# Side-chain swaps in a nanobody against a CarD family regulator

The starting design is a 118-residue nanobody (VHH) modelled against a mostly helical surface of its target, a CarD family transcriptional regulator from Eubacteriales.

Target sequence: MYQIGDNIAYPMQGAGTITDIQHSESGEETESYYILSLPFSKMNVMIPVSSSGKVGVRPVISKDEIMQVMKTLGEETQPMPSNWNRRFRENTEKLKTGDIYVVAGVVRDLVRSDRNKKLSTGENKLLNNAKQILESELVLAGGITLDEAETMVLDHI

Starting nanobody: EVKLVESGGGLVQPGGSLRLSCAASGFTISGYIMGWYRQTPGKQRDLVADIFSTGITIYGDSVKGRFTISRDNTKNTVYLQMNSLKPEDTAVYYCAAHDYRSSSADYWGQGTQVTVSS

Here is the predicted structure of the unmutated complex.
């Protein structure tokens, strides 16, 4: 169970800080919600406490792990399928894992693909989501700004 | 030959200050992530501070607000300003260089002792 002030990662959404835990009692049932504040959003996200493990909520990475993320960004591009639909599906499934090193690989490979030839509209949206997930976690893990996180990511690709 | 040489360690009283230096030779630090780590006997090295080529800095939780990492690319040197020193800061301090853009291995200095004691 997480506490107020804890930094957590929420798959597909990114990383944020728990600012409140709200309790709701309705008849015989009690339901608690984490209120998550994301660095890139003015709106809060509500996560049911009872389902947080099922949906893949985890603590943000440690500061030591930031260096491992940077190493991952510098590694060789992984081959991607030539078929657009299969490529899109594989990258989407990678983001759903919530594994920051897998997410970093998606960011690296799509950024390099975009540098070579402009991405499709769908791939650009996927890249932007992957960057948001990665950068929000770096912000919270490193105590840096979103602009600093983006600069750091792009410099290491 | 790549070489990192730390200096500036020593004995200091609690609340005191020290400035560590790390002089690099055999490579230019401007393209590297430079860092300071510390180790007490029998324990793993802990992150103290990293400074990226862009000037972005990341600090360990126990030193944030007290220590400042900086770099001077013209002198090929990295610094650690250590203020408000506590006995728990006692350790061997190591300079490190990280090249994440190539297959080059990480580089480490020999270390400099910092002792905070009455």
């Amino acid at each position: 169970m997480y506490q107020i002030g804890d930094n957590i990662a929420y798959p597909m959404q990114g990383a944020g800080t728990i600012t409140d835990i709200q309790h709701s009692e309705s008849g015989e049932e009690t339901e608690s919600y984490y209120i998550l504040s994301l660095p890139f959003s003015k709106m809060n996200v509500m996560i049911p406490v009872s389902s947080s493990g099922k949906v893949g909520v985890r603590p943000v990475i440690s500061k030591d792990e930031i260096m491992q993320v940077m190493k991952t960004l510098g590694e060789e591009t992984q081959p991607m399928p030539s078929n657009w639909n299969r490529r899109f599906r594989e990258n989407t499934e990678k983001l759903k894992t919530g594994d920051i090193y897998v997410v970093a690989g998606v960011v690296r490979d799509l950024v390099r693909s975009d540098r070579n030839k402009k991405l499709s509209t769908g791939e650009n949206k996927l890249l932007n989501n992957a960057k948001q997930i990665l950068e929000s976690e770096l912000v919270l893990a490193g105590g840096i700004t979103l602009d600093e996180a983006e600069t750091m990511v792009l410099d290491h690709i | 030959e790549v070489k990192l040489v730390e200096s500036g360690g020593g004995l200091v009283q609690p609340g005191g200050s020290l400035r560590l230096s790390c002089a690099a030779s055999g490579f230019t630090i401007s393209g590297y992530i430079m860092g300071w780590y510390r180790q007490t006997p029998g324990k793993q090295r802990d992150l103290v501070a990293d400074i990226f080529s862009t000037g972005i800095t990341i600090y360990g939780d126990s030193v944030k607000g007290r220590f400042t990492i900086s770099r001077d690319n013209t002198k090929n040197t990295v610094y650690l300003q250590m203020n408000s020193l506590k006995p728990e800061d006692t350790a061997v301090y190591y300079c490190a260089a990280h090249d994440y853009r190539s297959s080059s291995a990480d580089y480490w200095g020999q270390g400099t002792q910092v002792t905070v004691s009455s």

Numbering runs sequentially along each chain and follows no antibody scheme. The binder's Ile33 (CDR1), Phe52 and Ile56 (CDR2), and His98 and Tyr100 (CDR3) cover a patch around the target's Met67, Met70, Met152 and His156. Its Leu47 and Ile58 lie against target Lys63, which also forms a salt bridge with binder Asp61.

All structures and changes in binding described here are computed, not measured. Each mutant is built on and compared with the best design so far, called the template.

1. Binder Ile56 rests on the target's Glu148 and Met152. What does I56R do to affinity? It lowers predicted affinity, and no reliable pose emerges. Although arginine could in principle pair with Glu148, a compact hydrocarbon probably suits the neighbouring methionine better.

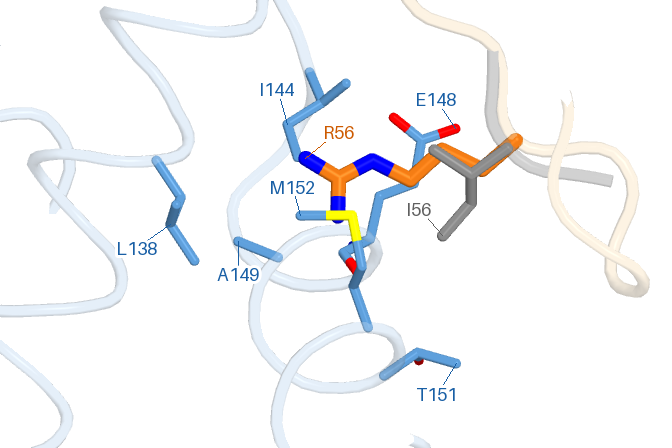
I56R is overlaid on the template's pose, with the old side chain gray, the new one orange, and target residues including Glu148 and Met152 blue. Here and below, any dashes link polar atoms that lie close in one sampled model; the text counts only contacts that most of the models share.

2. Arg101 in CDR3 only grazes target Asp155. Does R101S improve the fit at the interface? No, predicted binding worsens, and the new contacts are uncertain. Opposite charges attract even without close packing, so serine may give up a useful pull toward Asp155.

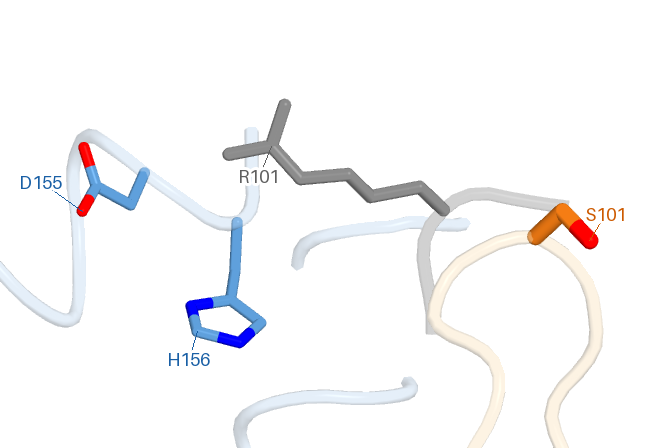
R101S is shown on the template's pose near target Asp155 and His156.

3. Gly31 in CDR1 has no steady target contact, and Thr57 in CDR2 brushes target Ile144. Should G31S/T57A be avoided? As a pair, yes: predicted binding drops, with no dependable pose. These sparse contacts do not explain the loss, and this mutant alone cannot assign it to either swap.

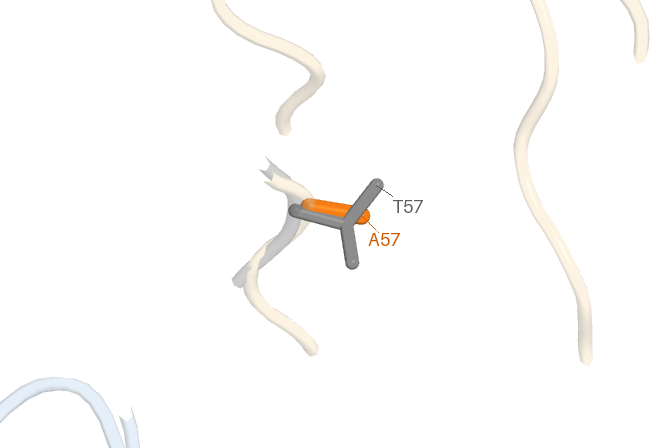
T57A is shown on the template's pose, with no target residue close enough to draw.

4. Thr54 in CDR2 leans on target Asp155, while Ser104 in CDR3 has no lasting partner. Is binding up, down or flat after T54S/S104G? Up, by prediction, and this mutant becomes the template. Ser54 lightly touches target Thr151 and Asp155, and Gly104 still makes no steady contact. Elsewhere, binder Ile58 gains packing against target Met152, while the backbone of binder Tyr59 loses its hydrogen bond to target Lys63. The smaller residues may let the nanobody settle differently, though neither earns the credit alone.

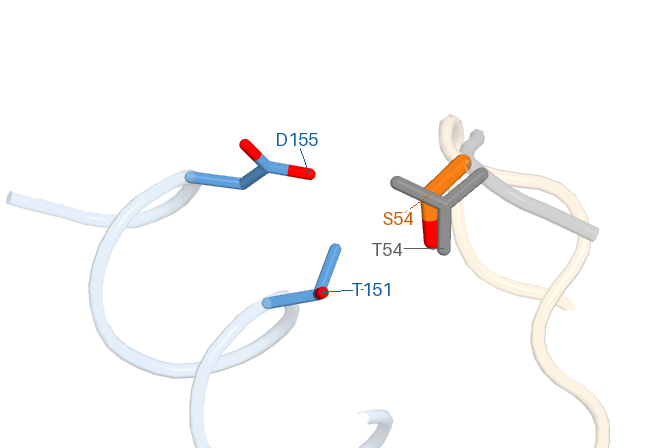
T54S is shown beside target Thr151 and Asp155.

5. Binder Tyr59 now skims target Lys63, and binder Tyr100 lies against the target's Met70, Lys71, Gly74 and His156. What would you anticipate from Y59F/Y100Q? A large decline is predicted, and the pose is uncertain. Glutamine may surrender the ring's packing without supplying anything in return, but the lost hydroxyl at position 59 could also matter.

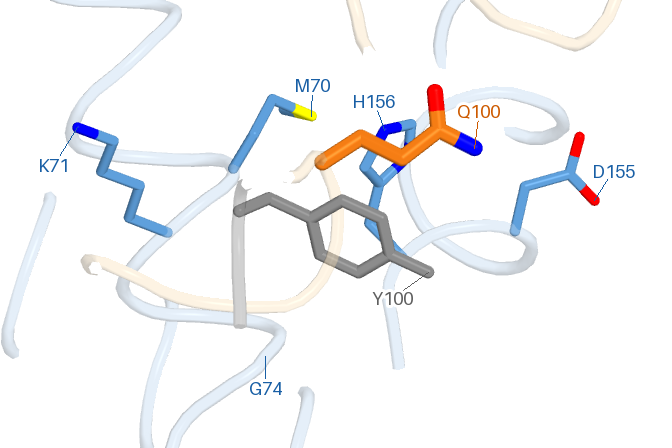
Y100Q is shown on the template's pose among target Met70, Lys71, Gly74, Asp155 and His156.

6. In CDR2, Asp50 just reaches target Met67, and Phe52 nestles against target Met70, Met152 and His156. Following D50S/F52R, how does the binder compare with the template? It is predicted to bind far worse, with no convincing placement. Methionines pack well around aromatic rings, so putting a charge in place of Phe52 is a plausible cause, although the swaps are not tested separately.

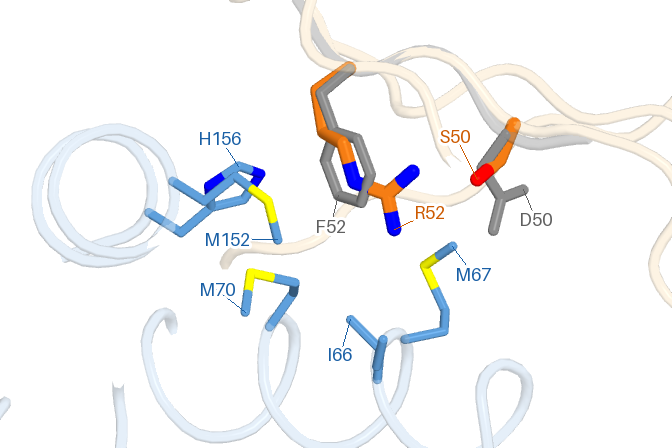
D50S/F52R is shown on the template's pose with target Met67, Met70, Met152 and His156.

7. Asp99 in CDR3 makes only glancing contact with target Lys71. What does D99F do to affinity? It lowers predicted affinity sharply and leaves the pose unresolved. So light a contact hardly explains the size of the loss. Aspartate may support the loop's shape or offer a favorable charge near the lysine.

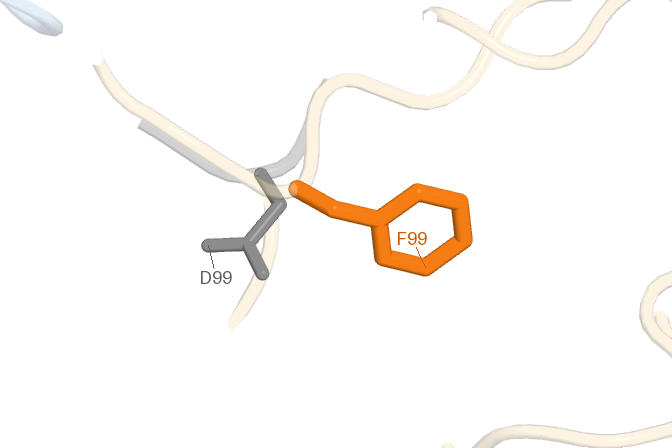
D99F is shown on the template's pose, with no target residue close enough to draw.

8. Binder His98 presses on target Met67, while binder Asp99 grazes target Lys71. Does H98N/D99G improve complementarity? No, modelled binding worsens greatly, and no trustworthy pose is found. Asparagine offers less packing surface than histidine, and glycine removes a charge and may loosen the loop. Either swap could be responsible.

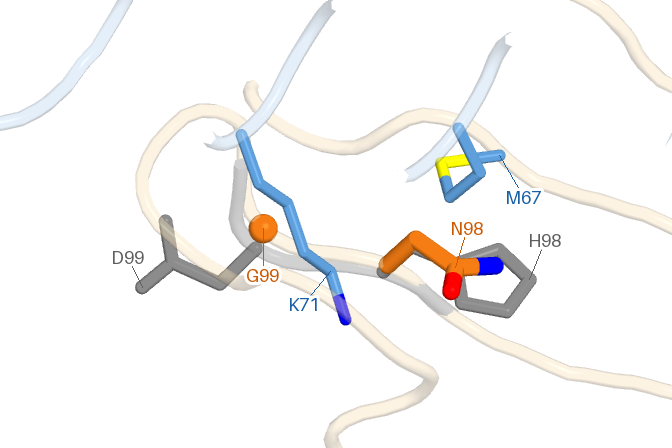
H98N/D99G is shown on the template's pose near target Met67 and Lys71.

9. Ser102 in CDR3 has no consistent contact with the target. Should S102G be avoided? No, it boosts predicted binding and joins the template. Gly102 just touches target Gly74. That contact is slight, so the benefit may come from glycine allowing a backbone turn that is harder for serine.

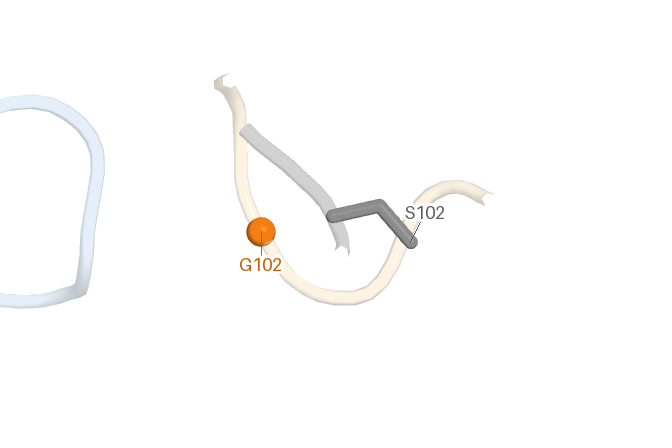
S102G is shown with no target residue close enough to draw.

10. Binder Thr57 still brushes target Ile144. Is binding up, down or flat after T57A alone? Up, according to the prediction, and the swap is carried forward. Alanine keeps the same faint touch, so contacts do not explain the gain. The loss in mutant 3 may therefore reflect G31S, although the template has also changed since then.

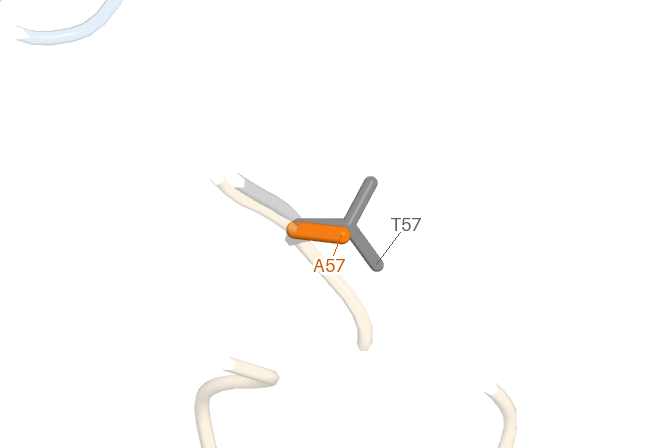
T57A is shown with no target residue close enough to draw.

11. Binder His98 sits against target Met67. If you tried H98D, what would you expect? The computed outcome is a steep decline, without a reliable pose. Aspartate is short and costly to strip of water, which probably makes it a poor substitute for a ring lying on methionine.

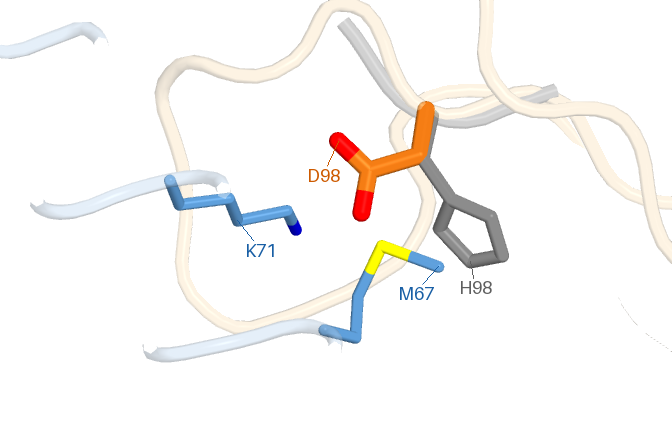
H98D is shown on the template's pose beside target Met67 and Lys71.

12. Binder Ser54 lightly touches target Thr151 and Asp155. Following S54G, how does the binder compare with the template? It is predicted to bind much worse, and its placement is uncertain. The faint contacts offer little explanation, but removing the side chain may leave this part of CDR2 too flexible.

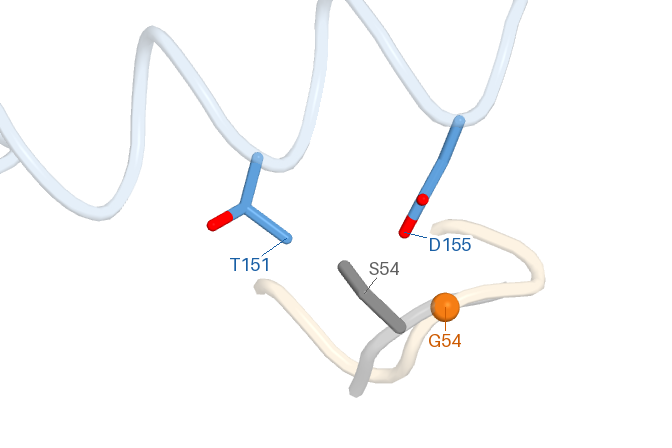
S54G is shown near target Thr151 and Asp155.

13. Binder Ile33 fits against target Met67, Met70 and His156, and binder His98 shares Met67. What does I33Y/H98Y do to affinity? Predicted affinity falls a long way, with no dependable pose. Two larger side chains may crowd the same methionine, though their separate effects are unknown.

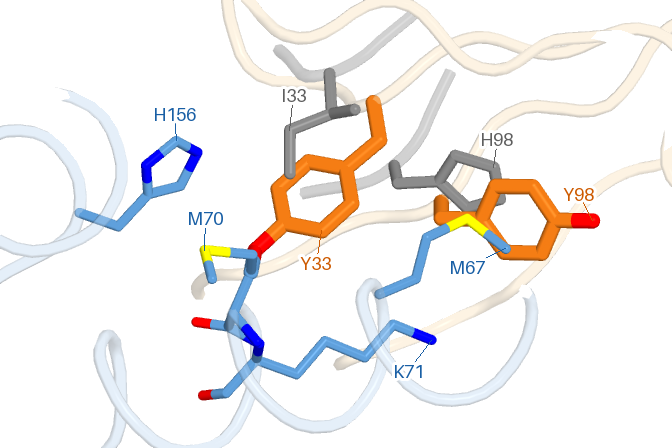
I33Y/H98Y is shown with target Met67, Met70, Lys71 and His156.

14. The template retains His98 against target Met67. Does H98E improve the match between the surfaces? No, predicted binding worsens. The nanobody adopts a different pose, in which Glu98 forms a salt bridge with target Arg86. The acid seems to favor a charged partner over methionine, and the new pairing apparently does not repay the loss of the original arrangement.

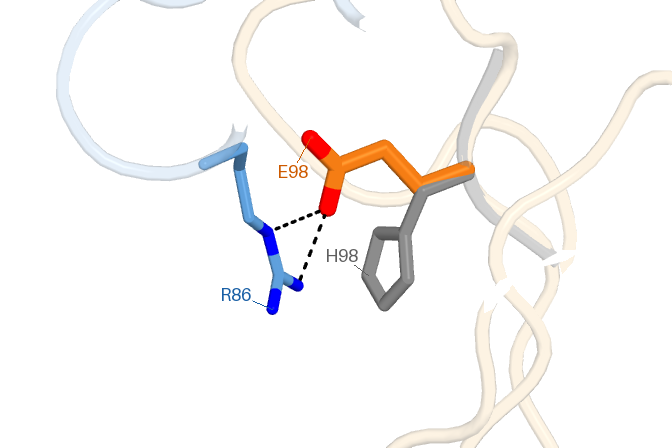
H98E is shown beside target Arg86, with the template laid onto the mutant's pose.

15. Binder Tyr100 now rests on target Lys71 and His156. Should Y100K be avoided? Not necessarily: predicted binding is about the same, and the template keeps tyrosine. Lys100 lies against target His156, forms a salt bridge with target Asp155 and hydrogen-bonds to that residue's backbone. Binder Ser53 also gains a hydrogen bond to Asp155, while binder Ile33 loses its packing on target Met70. The polar gains appear to balance the lost packing.

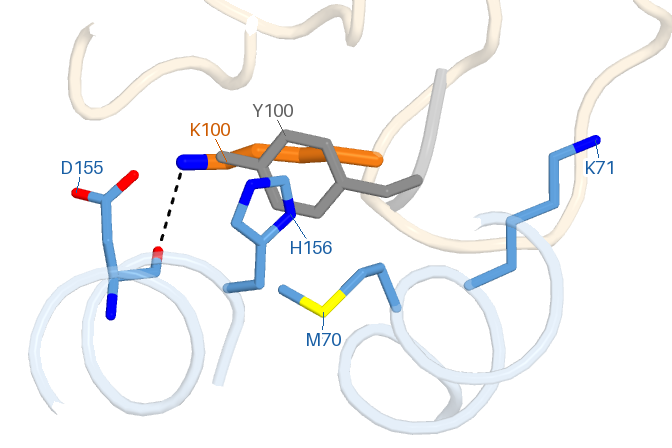
Y100K is shown among target Met70, Lys71, Asp155 and His156.

16. Binder Ile33 contacts target Met67, Met70 and His156, while binder Ile56 covers target Glu148, Thr151 and Met152. Is binding up, down or flat after I33F/I56G? Far down, by prediction, and the pose is unresolved. Phenylalanine may overfill one site, glycine may leave a gap at the other, or both.

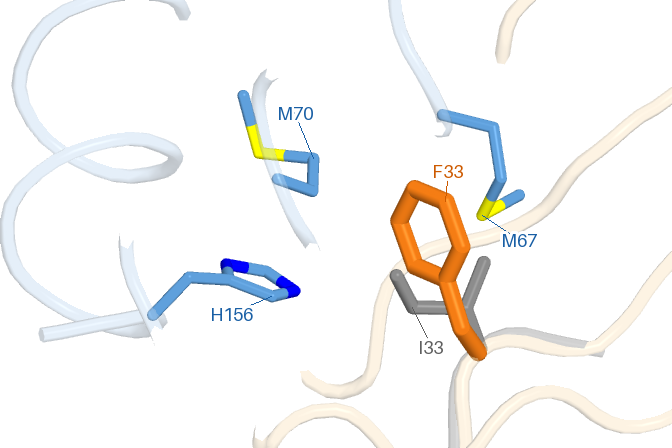
I33F is shown on the template's pose with target Met67, Met70 and His156.

17. Binder Ile56 lies along target Glu148, Thr151 and Met152, and binder His98 meets target Met67. What would you anticipate from I56H/H98F? A large decline in predicted binding, with no reliable pose. Histidine may fit poorly where branched isoleucine sits, and phenylalanine lacks the ring nitrogens of His98. The pair does not reveal which matters more.

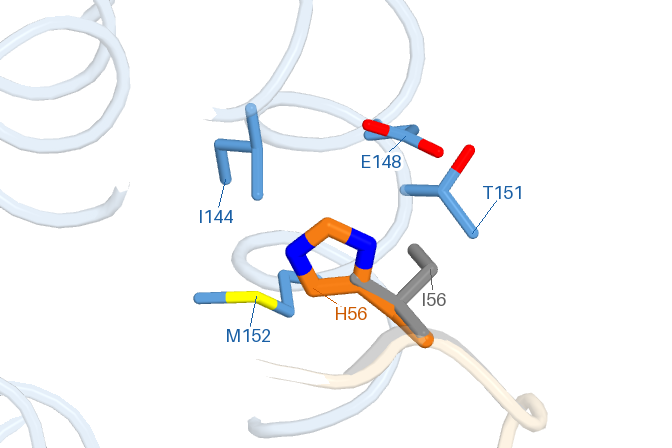
I56H is shown on the template's pose near target Ile144, Glu148, Thr151 and Met152.

The best design of the series is mutant 10, which carries T54S/T57A/S102G/S104G and is predicted to bind far better than the start, with a confidently modelled interface.

Its sequence: EVKLVESGGGLVQPGGSLRLSCAASGFTISGYIMGWYRQTPGKQRDLVADIFSSGIAIYGDSVKGRFTISRDNTKNTVYLQMNSLKPEDTAVYYCAAHDYRGSGADYWGQGTQVTVSS

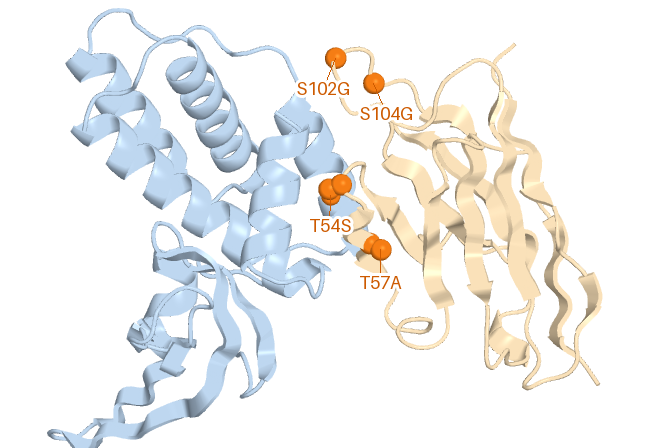
The whole final complex shows the target in pale blue and the binder in pale orange, with side chains that differ from the start as orange spheres.

The predictions favor a binder that covers the target's Met67, Met70, Met152 and His156 with closely fitting side chains: branched hydrocarbons at Ile33, Ile56 and Ile58, an aromatic ring at Phe52, and histidine at position 98. Around this patch in the final model, binder Leu47 and Asp61 meet target Lys63 through packing and a salt bridge, respectively. Binder Asp106 pairs with target Lys71, and binder Lys64 hydrogen-bonds to the backbone of target Gly143. Binder position 100 accepts either tyrosine for packing or lysine for pairing with target Asp155.

At the binder's lightly contacting edges, the predictions favor small residues in particular places: Ala57, Gly102, and Ser54 together with Gly104. They also favor keeping Asp99 and Arg101. They argue against glycine at 54, arginine at 56 and acids at 98. On the weaker evidence of paired swaps, they also disfavor arginine at 52 and larger rings at 33 and 98.